An exposed isoleucine, set among serines and charged side chains, marks a mostly helical site on the hemerythrin-like domain-containing protein from Scalindua. Both chains of the starting antibody Fv rest against it. All structures and effects described here come from a predictive model, and real binding may differ.

Target sequence: MSILIDQLTKEHSDIFAELNEADNLSIITEEGQNRLFSTKADLLVHLHNEDENLYPVLRKEAENNKHLESVLKSFSSEMESITESTMKFFERYSNGVIDSKYVESFQIILSALSERMKKEESVLFVEYEKINQ

Starting Fv: VH: EVQLVESGGGLVQPGGSLRLSCAASGFTFSSYDMNWVRQAPGKGLEWVSYINSSGSSTYYADSVKGRFTISRDNAKNSLYLQMNSLRAEDTAVYYCARLPDIFDPDDDDAHWGQGTLVTVSS VL: DIQLTQSPSSLSASVGDRVTITCQASQDSGSELNWYQQKPGKAPKLLIYDTSTLQTGVPSRFSGSGSGTDFTFTISSLQPEDIATYYCQQMDYTLRYTFGGGTKVEIK

Folding the sequences together gives this model.
């Protein structure tokens, strides 16, 4: 397993540990909110790492690989919308104001990030390792 | 009072194009995400497309992706749907709708226009 | 994408009967569920949002319940003006909306 995929997989695990800890502290408490908002920074760093180091390699390989090209197109739209919904959540609550949608929105984001990261690990990371074999 | 009024429907041949318009009034249009929803004769509701309040993000049902384009002009309080490469299965009443948004506590209501009929037939 | 399966597709009941409609999501997104009423030739009308909250002006004979993937809409005592098709609806985490297939309610 490549150094990059080991790093990205650990970043996924660390992000979910932070989200689960925020949930365990209760996201309506100051402690839970502090943990949750620290996760935004870690998520942005992670997305940047993928954008710089994962996706350019996949896109270059896709130029000569129709299967990989199809895989990337299938993921692009869904991942963009999951990213946008996640950022909508963090932007709405970044000023510390909680409203009636806060708890529901958090549960939706937890589900969305879980689905995104599972698909990345089961599909995209596997495709990346094929390139390096 | 919130009002949404669609126009631009009509009869068109397969492969043709139509542009639907929706005039909004009675609310701050630029503050709300908007949708198109369609209903084929005798069938259920099918979501078609979404656009956020600024117009910077758009999403489509798989059945129309690549053929339809949602847009808005907030200065004119207007929502649009450009429909290209029309097919018989696109025959429906098209509704302009403001739907409940899970990320906005002030958006727990729904408002629909009366709809405009699009018929795709040779 | 999330799919919503409504049951039954149609039903016929007498005035005063209790009517129950179910809506099942293909996966749990954490999202609440909405219910719409549509009368022939009219646009849909929101009756219930956030699974169980009645919209302003909606009679108390309408109710909603459920969580996760299983949701229920109930008319406690069917009235003649309740003849309509009823739809469930969710907005999912991909910023897409999904409607159920609809349930046509008729009076015997």
């Amino acid at each position: 397993m490549s150094i990059l995929i080991d790093q990205l997989t650990k970043e996924h695990s660390d992000i979910f540990a932070e989200l689960n800890e925020a949930d365990n502290l209760s996201i309506i408490t100051e402690e839970g909110q502090n943990r949750l908002f620290s996760t935004k920074a870690d998520l942005l760093v992670h997305l940047h790492n993928e954008d710089e180091n994962l996706y350019p390699v996949l896109r270059k390989e896709a130029e000569n690989n129709k299967h990989l090209e199809s895989v990337l197109k299938s993921f692009s739209s869904e991942m963009e919308s999951i990213t946008e919904s996640t950022m909508k959540f963090f932007e709405r609550y970044s000023n510390g104001v909680i409203d009636s949608k806060y708890v529901e929105s958090f549960q939706i984001i937890l589900s969305a990030l879980s689905e995104r990261m599972k698909k990345e690990e089961s599909v995209l990371f596997v495709e990346y390792e094929k390139i390096n074999q | 009072e919130v009002q949404l009024v669609e126009s631009g429907g009509g009869l068109v041949q397969p492969g043709g194009s139509l542009r639907l318009s929706c005039a909004a009034s009675g609310f701050t249009f630029s503050s709300y995400d908007m949708n198109w929803v369609r209903q084929a004769p005798g069938k259920g509701l099918e979501w078609v497309s979404y656009i956020n309040s600024s117009g910077s993000s758009t999403y489509y049902a798989d059945s129309v992706k690549g053929r339809f384009t949602i847009s808005r002009d907030n200065a004119k309080n207007s929502l649009y749907l450009q429909m290209n490469s029309l097919r018989a299965e696109d025959t429906a009443v098209y509704y302009c709708a403001r739907l409940p948004d899970i990320f906005d506590p002030d958006d727990d209501d729904a408002h629909w226009g009366q709809g405009t009929l699009v018929t795709v037939s040779s | 994408d999330i799919q919503l399966t409504q049951s039954p597709s149609s039903l016929s009941a007498s005035v005063g009967d209790r009517v129950t409609i179910t809506c099942q999501a293909s996966q749990d997104s954490g999202s609440e569920l909405n219910w719409y009423q549509q009368k022939p030739g009219k646009a849909p009308k929101l009756l219930i949002y956030d699974t169980s909250t009645l919209q302003t002006g909606v009679p108390s004979r309408f109710s909603g319940s459920g969580s996760g993937t299983d949701f229920t809409f109930t008319i406690s005592s069917l009235q003649p003006e309740d003849i309509a098709t009823y739809y469930c609806q969710q907005m999912d985490y991909t910023l897409r909306y999904t409607f159920g297939g609809g349930t046509k309610v008729e009076i015997k």

Residues are numbered sequentially along each chain, not by an antibody convention. Each trial mutates the parent sequence, meaning the best design so far.

## Trial 1: Both CDR3 loops

Heavy-chain I102Y and D104L accompany light-chain L95N and R96H. Heavy-chain Ile102 packs against that isoleucine, target Ile108, and Asp104 pairs with target Arg92. Light-chain Leu95 lies on target Glu84 and Ser85, while Arg96 grazes target Ser77.

The variant is predicted to be worse than the parent sequence. It cannot be docked reliably, perhaps because it gives up a salt bridge and nonpolar packing together.

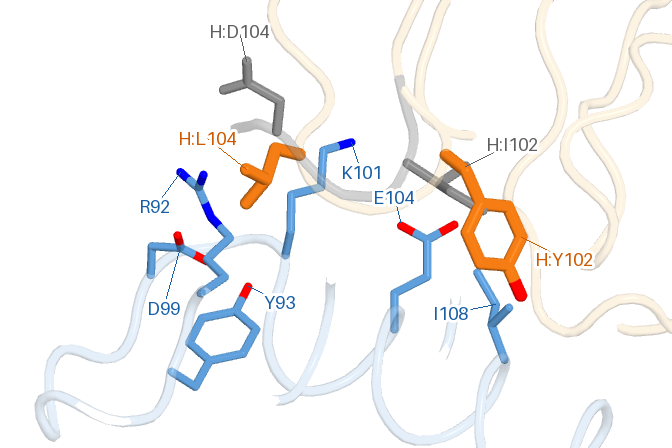
Heavy-chain D104L and I102Y are overlaid on the parent pose near target Arg92 and Ile108, with old side chains gray, new ones orange and target residues blue. Dashes in these pictures mark polar contacts in a single prediction; the discussion ignores those that don't recur across predictions.

## Trial 2: Heavy-chain 102 and light-chain 32

Heavy-chain I102P replaces the isoleucine that touches target Ile108 and makes a backbone hydrogen bond to target Ser105. Light-chain E32L replaces a glutamate lying against target Glu104.

After these mutations, predicted affinity is higher, and both carry forward. Heavy-chain Pro102 loses the hydrogen bond but packs on target Glu104 and Ile108. Light-chain Leu32 keeps the glutamate's contacts without its charge, and neighboring Ser31 gains a hydrogen bond to target Glu104. Reduced repulsion and a stiffer loop may both contribute.

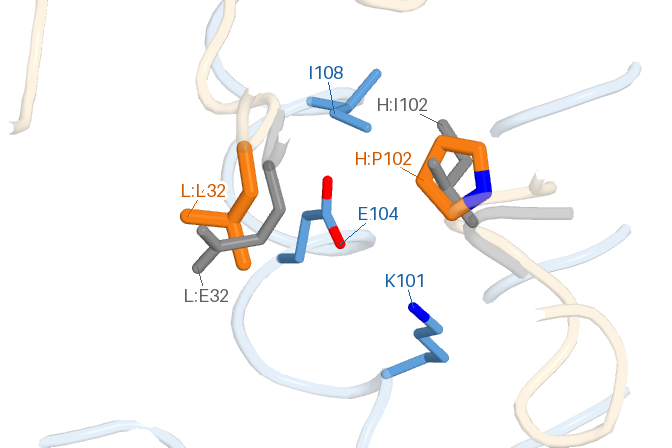
Heavy-chain I102P and light-chain E32L are shown with target Lys101, Glu104 and Ile108.

## Trial 3: Smaller CDR-L1 residues

Light-chain S31A and L32G shrink two residues that contact target Glu104, the serine by hydrogen bonding and the leucine by packing and a backbone bond.

The modelled complex binds less tightly than the parent's. Light-chain Ala31 still touches target Ile108, but only the backbone bond from Gly32 to target Glu104 survives. The lost side-chain contacts, or glycine's flexibility, could explain the decline.

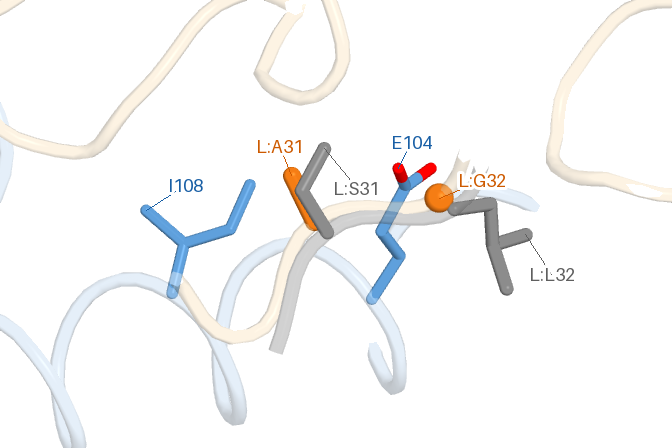
Light-chain S31A and L32G are shown with target Glu104 and Ile108.

## Trial 4: Isoleucine and glycine

Heavy-chain P102I restores the original residue, and light-chain L32G removes a side chain. Both outgoing residues pack on target Glu104.

With these in place, predicted binding falls. Heavy-chain Ile102 regains its bond to target Ser105, but neither position now packs on target Glu104. Both glycine variants fare worse, suggesting that light-chain position 32 needs a side chain, although neither isolates it.

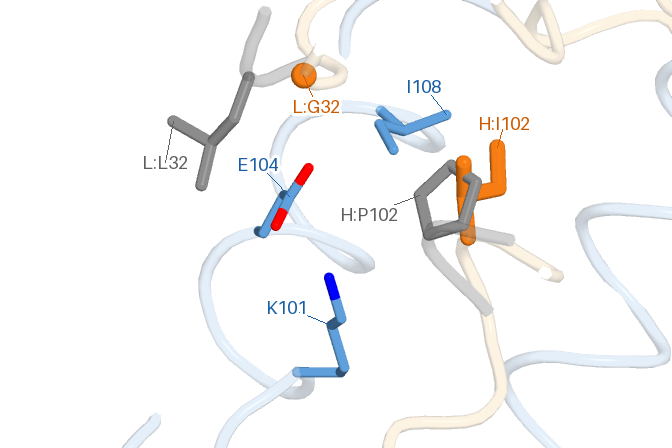
Heavy-chain P102I and light-chain L32G are shown with target Lys101, Glu104 and Ile108.

## Trial 5: Heavy-chain rings

Heavy-chain Y59Q, P102H and F103V replace three rings. Tyr59 packs on target Ser81 and hydrogen-bonds to target Glu84. Pro102 and Phe103 share target Ile108, with Phe103 also covering target Ser85, Ser105 and Ile109.

The prediction is far worse than for the parent sequence, and no dependable pose emerges. Valine is probably too small to cover the same patch, though any of the three mutations could be responsible.

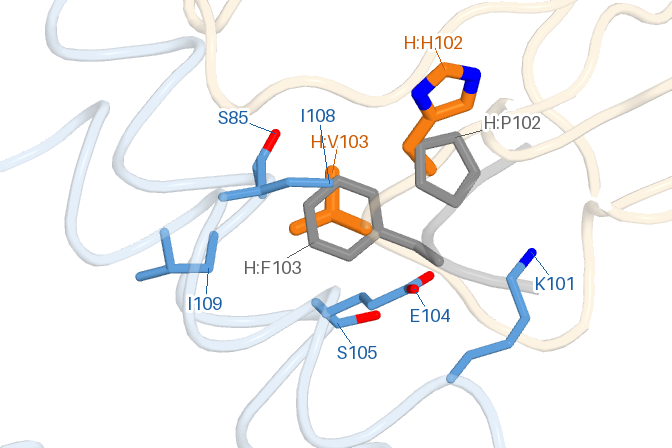
Heavy-chain F103V and P102H are shown with target Ser85, Glu104, Ser105, Ile108 and Ile109.

## Trial 6: Heavy-chain 59 and 108

Heavy-chain Y59S shortens the tyrosine contacting target Ser81 and Glu84, while D108G removes an aspartate that only brushes target Lys101.

Expected affinity is much lower after these mutations, and the Fv's placement becomes uncertain. Serine keeps a hydroxyl but lacks the ring's reach and surface. As with glutamine, this hints that the tyrosine matters, although the glycine may also loosen CDR-H3.

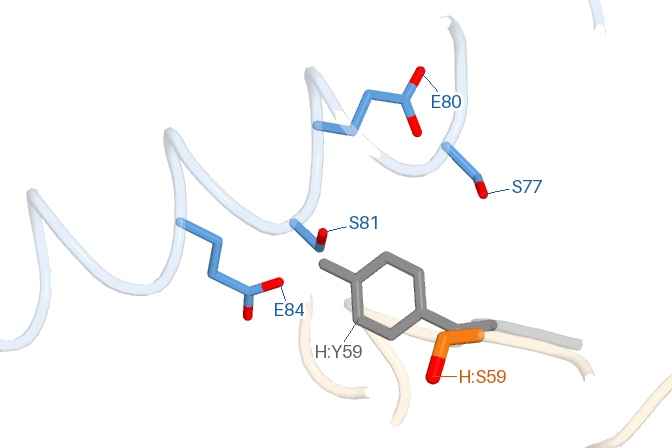
Heavy-chain Y59S is overlaid on the parent pose near target Ser81 and Glu84.

## Trial 7: Light-chain 31 and 94

Light-chain S31F enlarges the serine touching target Glu104 and Ile108. T94K lengthens a threonine that packs on target Glu78 and bonds through its backbone to target Ser81.

This complex is predicted to bind far less tightly than the parent's and has no reliable geometry. Both positions sit close to the target, so crowding is a plausible cause.

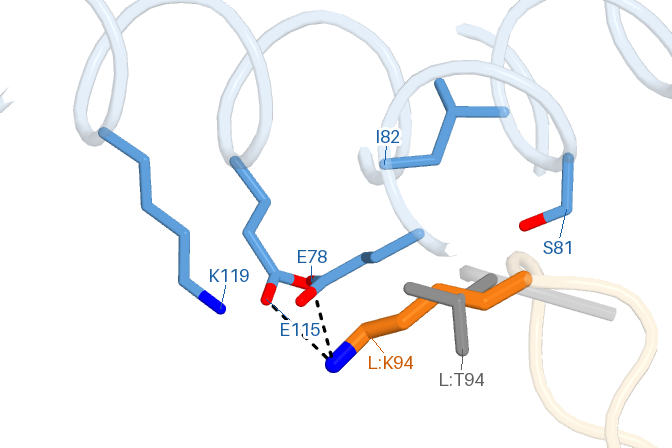
Light-chain T94K is shown with target Glu78, Ser81, Ile82 and Glu115.

## Trial 8: Light-chain 50 and 93

Light-chain D50W replaces an aspartate that pairs with target Lys101 but also sits near target Glu104. Y93R replaces a tyrosine lying across target Ser111, Ala112 and Glu115.

With this pair, computed binding drops sharply, and the model cannot settle on a pose. Any benefit from the altered charges may be outweighed by the lost salt bridge, the tryptophan's bulk or the missing tyrosine ring.

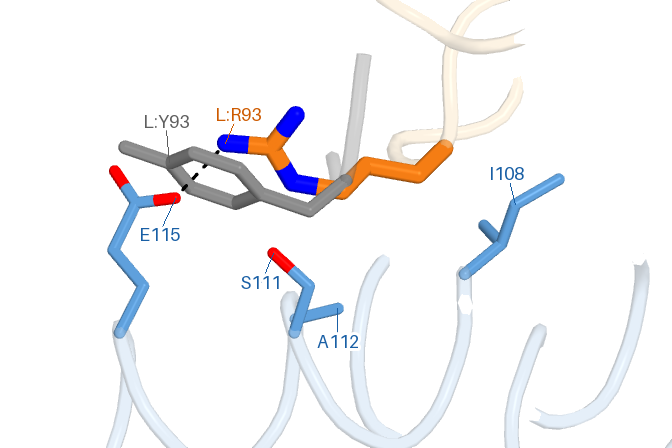
Light-chain Y93R is shown with target Ile108, Ser111, Ala112 and Glu115.

## Trial 9: Two aspartates and a serine

Heavy-chain D33S and D104E join light-chain S31A. In the parent sequence, heavy-chain Asp33 only skims target Lys88, and Asp104 skims target Arg92 and Lys101. Light-chain Ser31 contacts target Glu104 and Ile108.

The variant is predicted to be better and becomes the parent sequence. Heavy-chain Glu104 forms a salt bridge with target Lys88 and a backbone hydrogen bond to target Arg92, so its extra methylene may supply useful reach. Heavy-chain Ser33 makes no lasting contact. Light-chain Ala31 keeps its packing on target Ile108, and the serine's hydrogen bond appears dispensable.

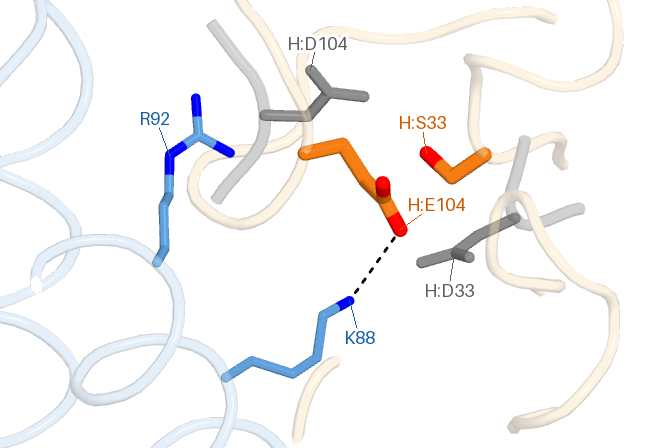
Heavy-chain D104E and D33S are shown with target Lys88 and Arg92.

## Trial 10: Heavy-chain 58 and light-chain 33

Heavy-chain T58A and light-chain L33P alter residues with no persistent target contact.

Afterward, modelled affinity is lower. Neither new residue engages the target, so contacts offer no explanation. This light-chain leucine typically points into the domain core, where proline could disturb the support for CDR-L1.

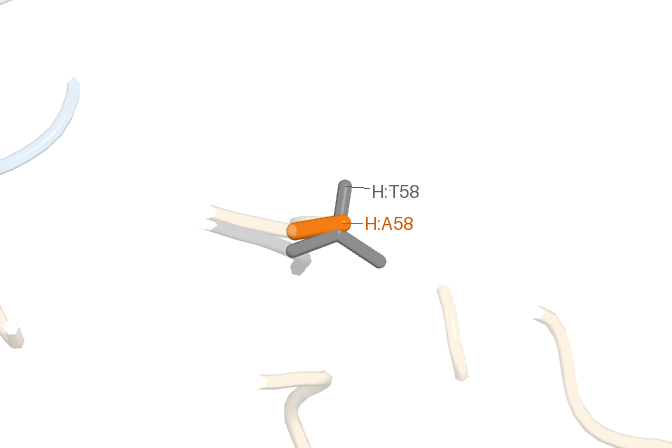
Heavy-chain T58A is shown, with no target residue close enough to draw.

## Trial 11: Three CDR positions

Heavy-chain S54G joins light-chain L33P and T53N, again at positions without steady target contact.

The resulting complex is expected to bind much less tightly than the parent's. The new residues also stay off the target. Elsewhere, heavy-chain Asp106 loses a hydrogen bond to target Ser100 while light-chain Asp50 regains its salt bridge to target Lys101, shifts that hardly explain so large a drop.

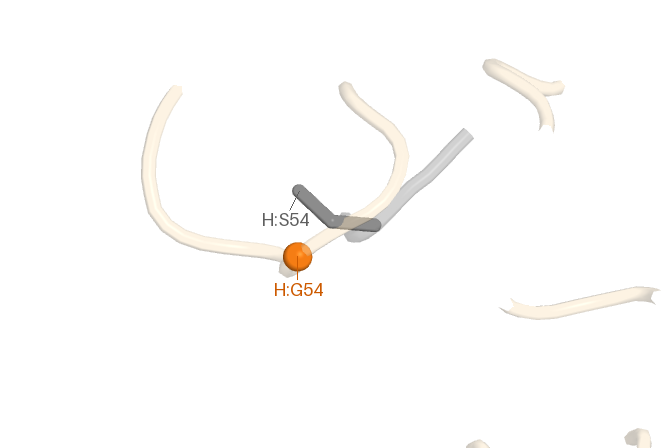
Heavy-chain S54G is shown, with no target residue nearby.

## Trial 12: A recombination

Heavy-chain S54G and T58A are combined with light-chain L33P. None of the outgoing residues holds the target.

With all three in place, predicted binding falls, with no change in contacts. Light-chain Pro33 is common to this variant and the previous two, making it the leading suspect.

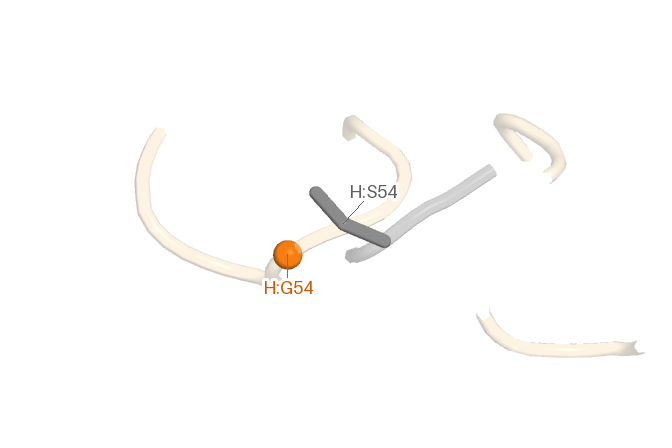
Heavy-chain S54G is shown, again too far from the target for any of its residues to appear.

## Trial 13: Charge in CDR-H3

Heavy-chain D101Q, P102K, P105R and D107S remove two acids and add two bases. Asp101 and Asp107 graze target Lys101, Pro105 grazes target Arg92, and Pro102 packs on target Glu104 and Ile108.

The variant is predicted to be far worse, with no trustworthy pose. The added positive charge probably repels target Lys88, Arg92 and Lys101, and losing two prolines may relax the loop.

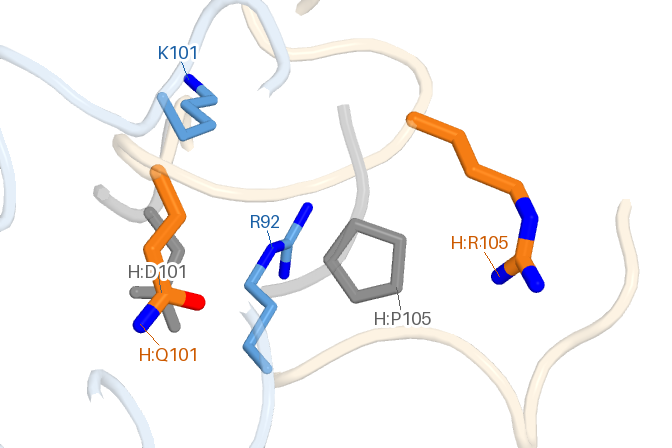
Heavy-chain P105R and D101Q are overlaid on the parent pose near target Arg92 and Lys101.

## Trial 14: CDR-H2 and two light-chain loops

Heavy-chain S54G and T58A, both at non-contacting positions, join light-chain L32N and D92V. Light-chain Leu32 contacts target Glu104, while Asp92 just reaches target Ile108.

After these mutations, predicted affinity is higher, and all four are kept. Light-chain Asn32 preserves the packing and backbone bond, while Val92 makes no steady contact. Heavy-chain Tyr59 and light-chain Tyr93 gain hydrogen bonds to target Ser81, suggesting a subtle reseating. No single mutation can claim the gain, but the heavy-chain pair looks tolerable, which strengthens the case against light-chain Pro33.

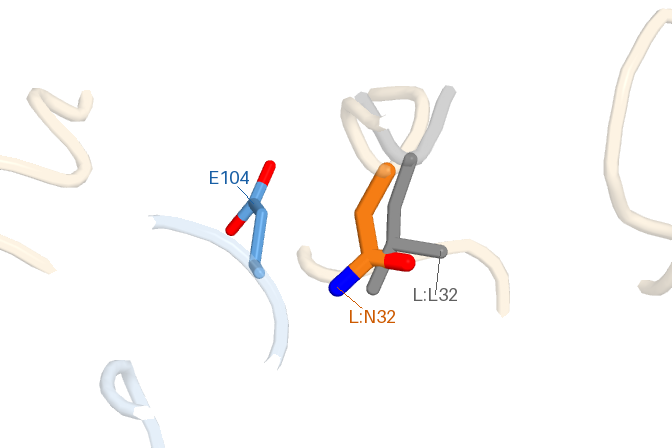
Light-chain L32N is shown with target Glu104.

## The resulting design

This variant is the best overall: VH: EVQLVESGGGLVQPGGSLRLSCAASGFTFSSYSMNWVRQAPGKGLEWVSYINSGGSSAYYADSVKGRFTISRDNAKNSLYLQMNSLRAEDTAVYYCARLPDPFEPDDDDAHWGQGTLVTVSS VL: DIQLTQSPSSLSASVGDRVTITCQASQDSGANLNWYQQKPGKAPKLLIYDTSTLQTGVPSRFSGSGSGTDFTFTISSLQPEDIATYYCQQMVYTLRYTFGGGTKVEIK

It carries heavy-chain D33S, S54G, T58A, I102P and D104E, and light-chain S31A, E32N and D92V. It is predicted to bind far better than the starting Fv, with moderate confidence in the interface.

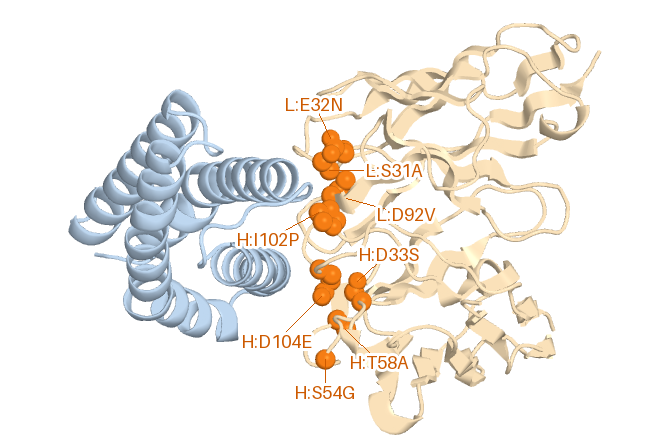
The final complex shows the target in pale blue, the Fv in pale orange and side chains that differ from the start as orange spheres.

## What this target wants

The predictions favor nonpolar cover for target Ile108 and Ile109, supplied by heavy-chain Phe103 with help on Ile108 from heavy-chain Pro102 and a small light-chain residue 31. They favor acids in CDR-H3, with heavy-chain Glu104 reaching target Lys88 and heavy-chain Asp108 meeting target Lys101. Beside target Glu104, light-chain position 32 does best with a neutral side chain such as leucine or asparagine. Target Ser81 and Glu84 suit hydrogen-bonding partners, notably heavy-chain Asn52, Ser57 and Tyr59 and light-chain residues Tyr93, Thr94 and Arg96.

Because every mutation is tested in company, the cautions are inferences. The predictions argue against a more positive CDR-H3, replacing the contacting aromatic rings, bulk at light-chain 31 or 94, glycine at light-chain 32 and proline at light-chain 33.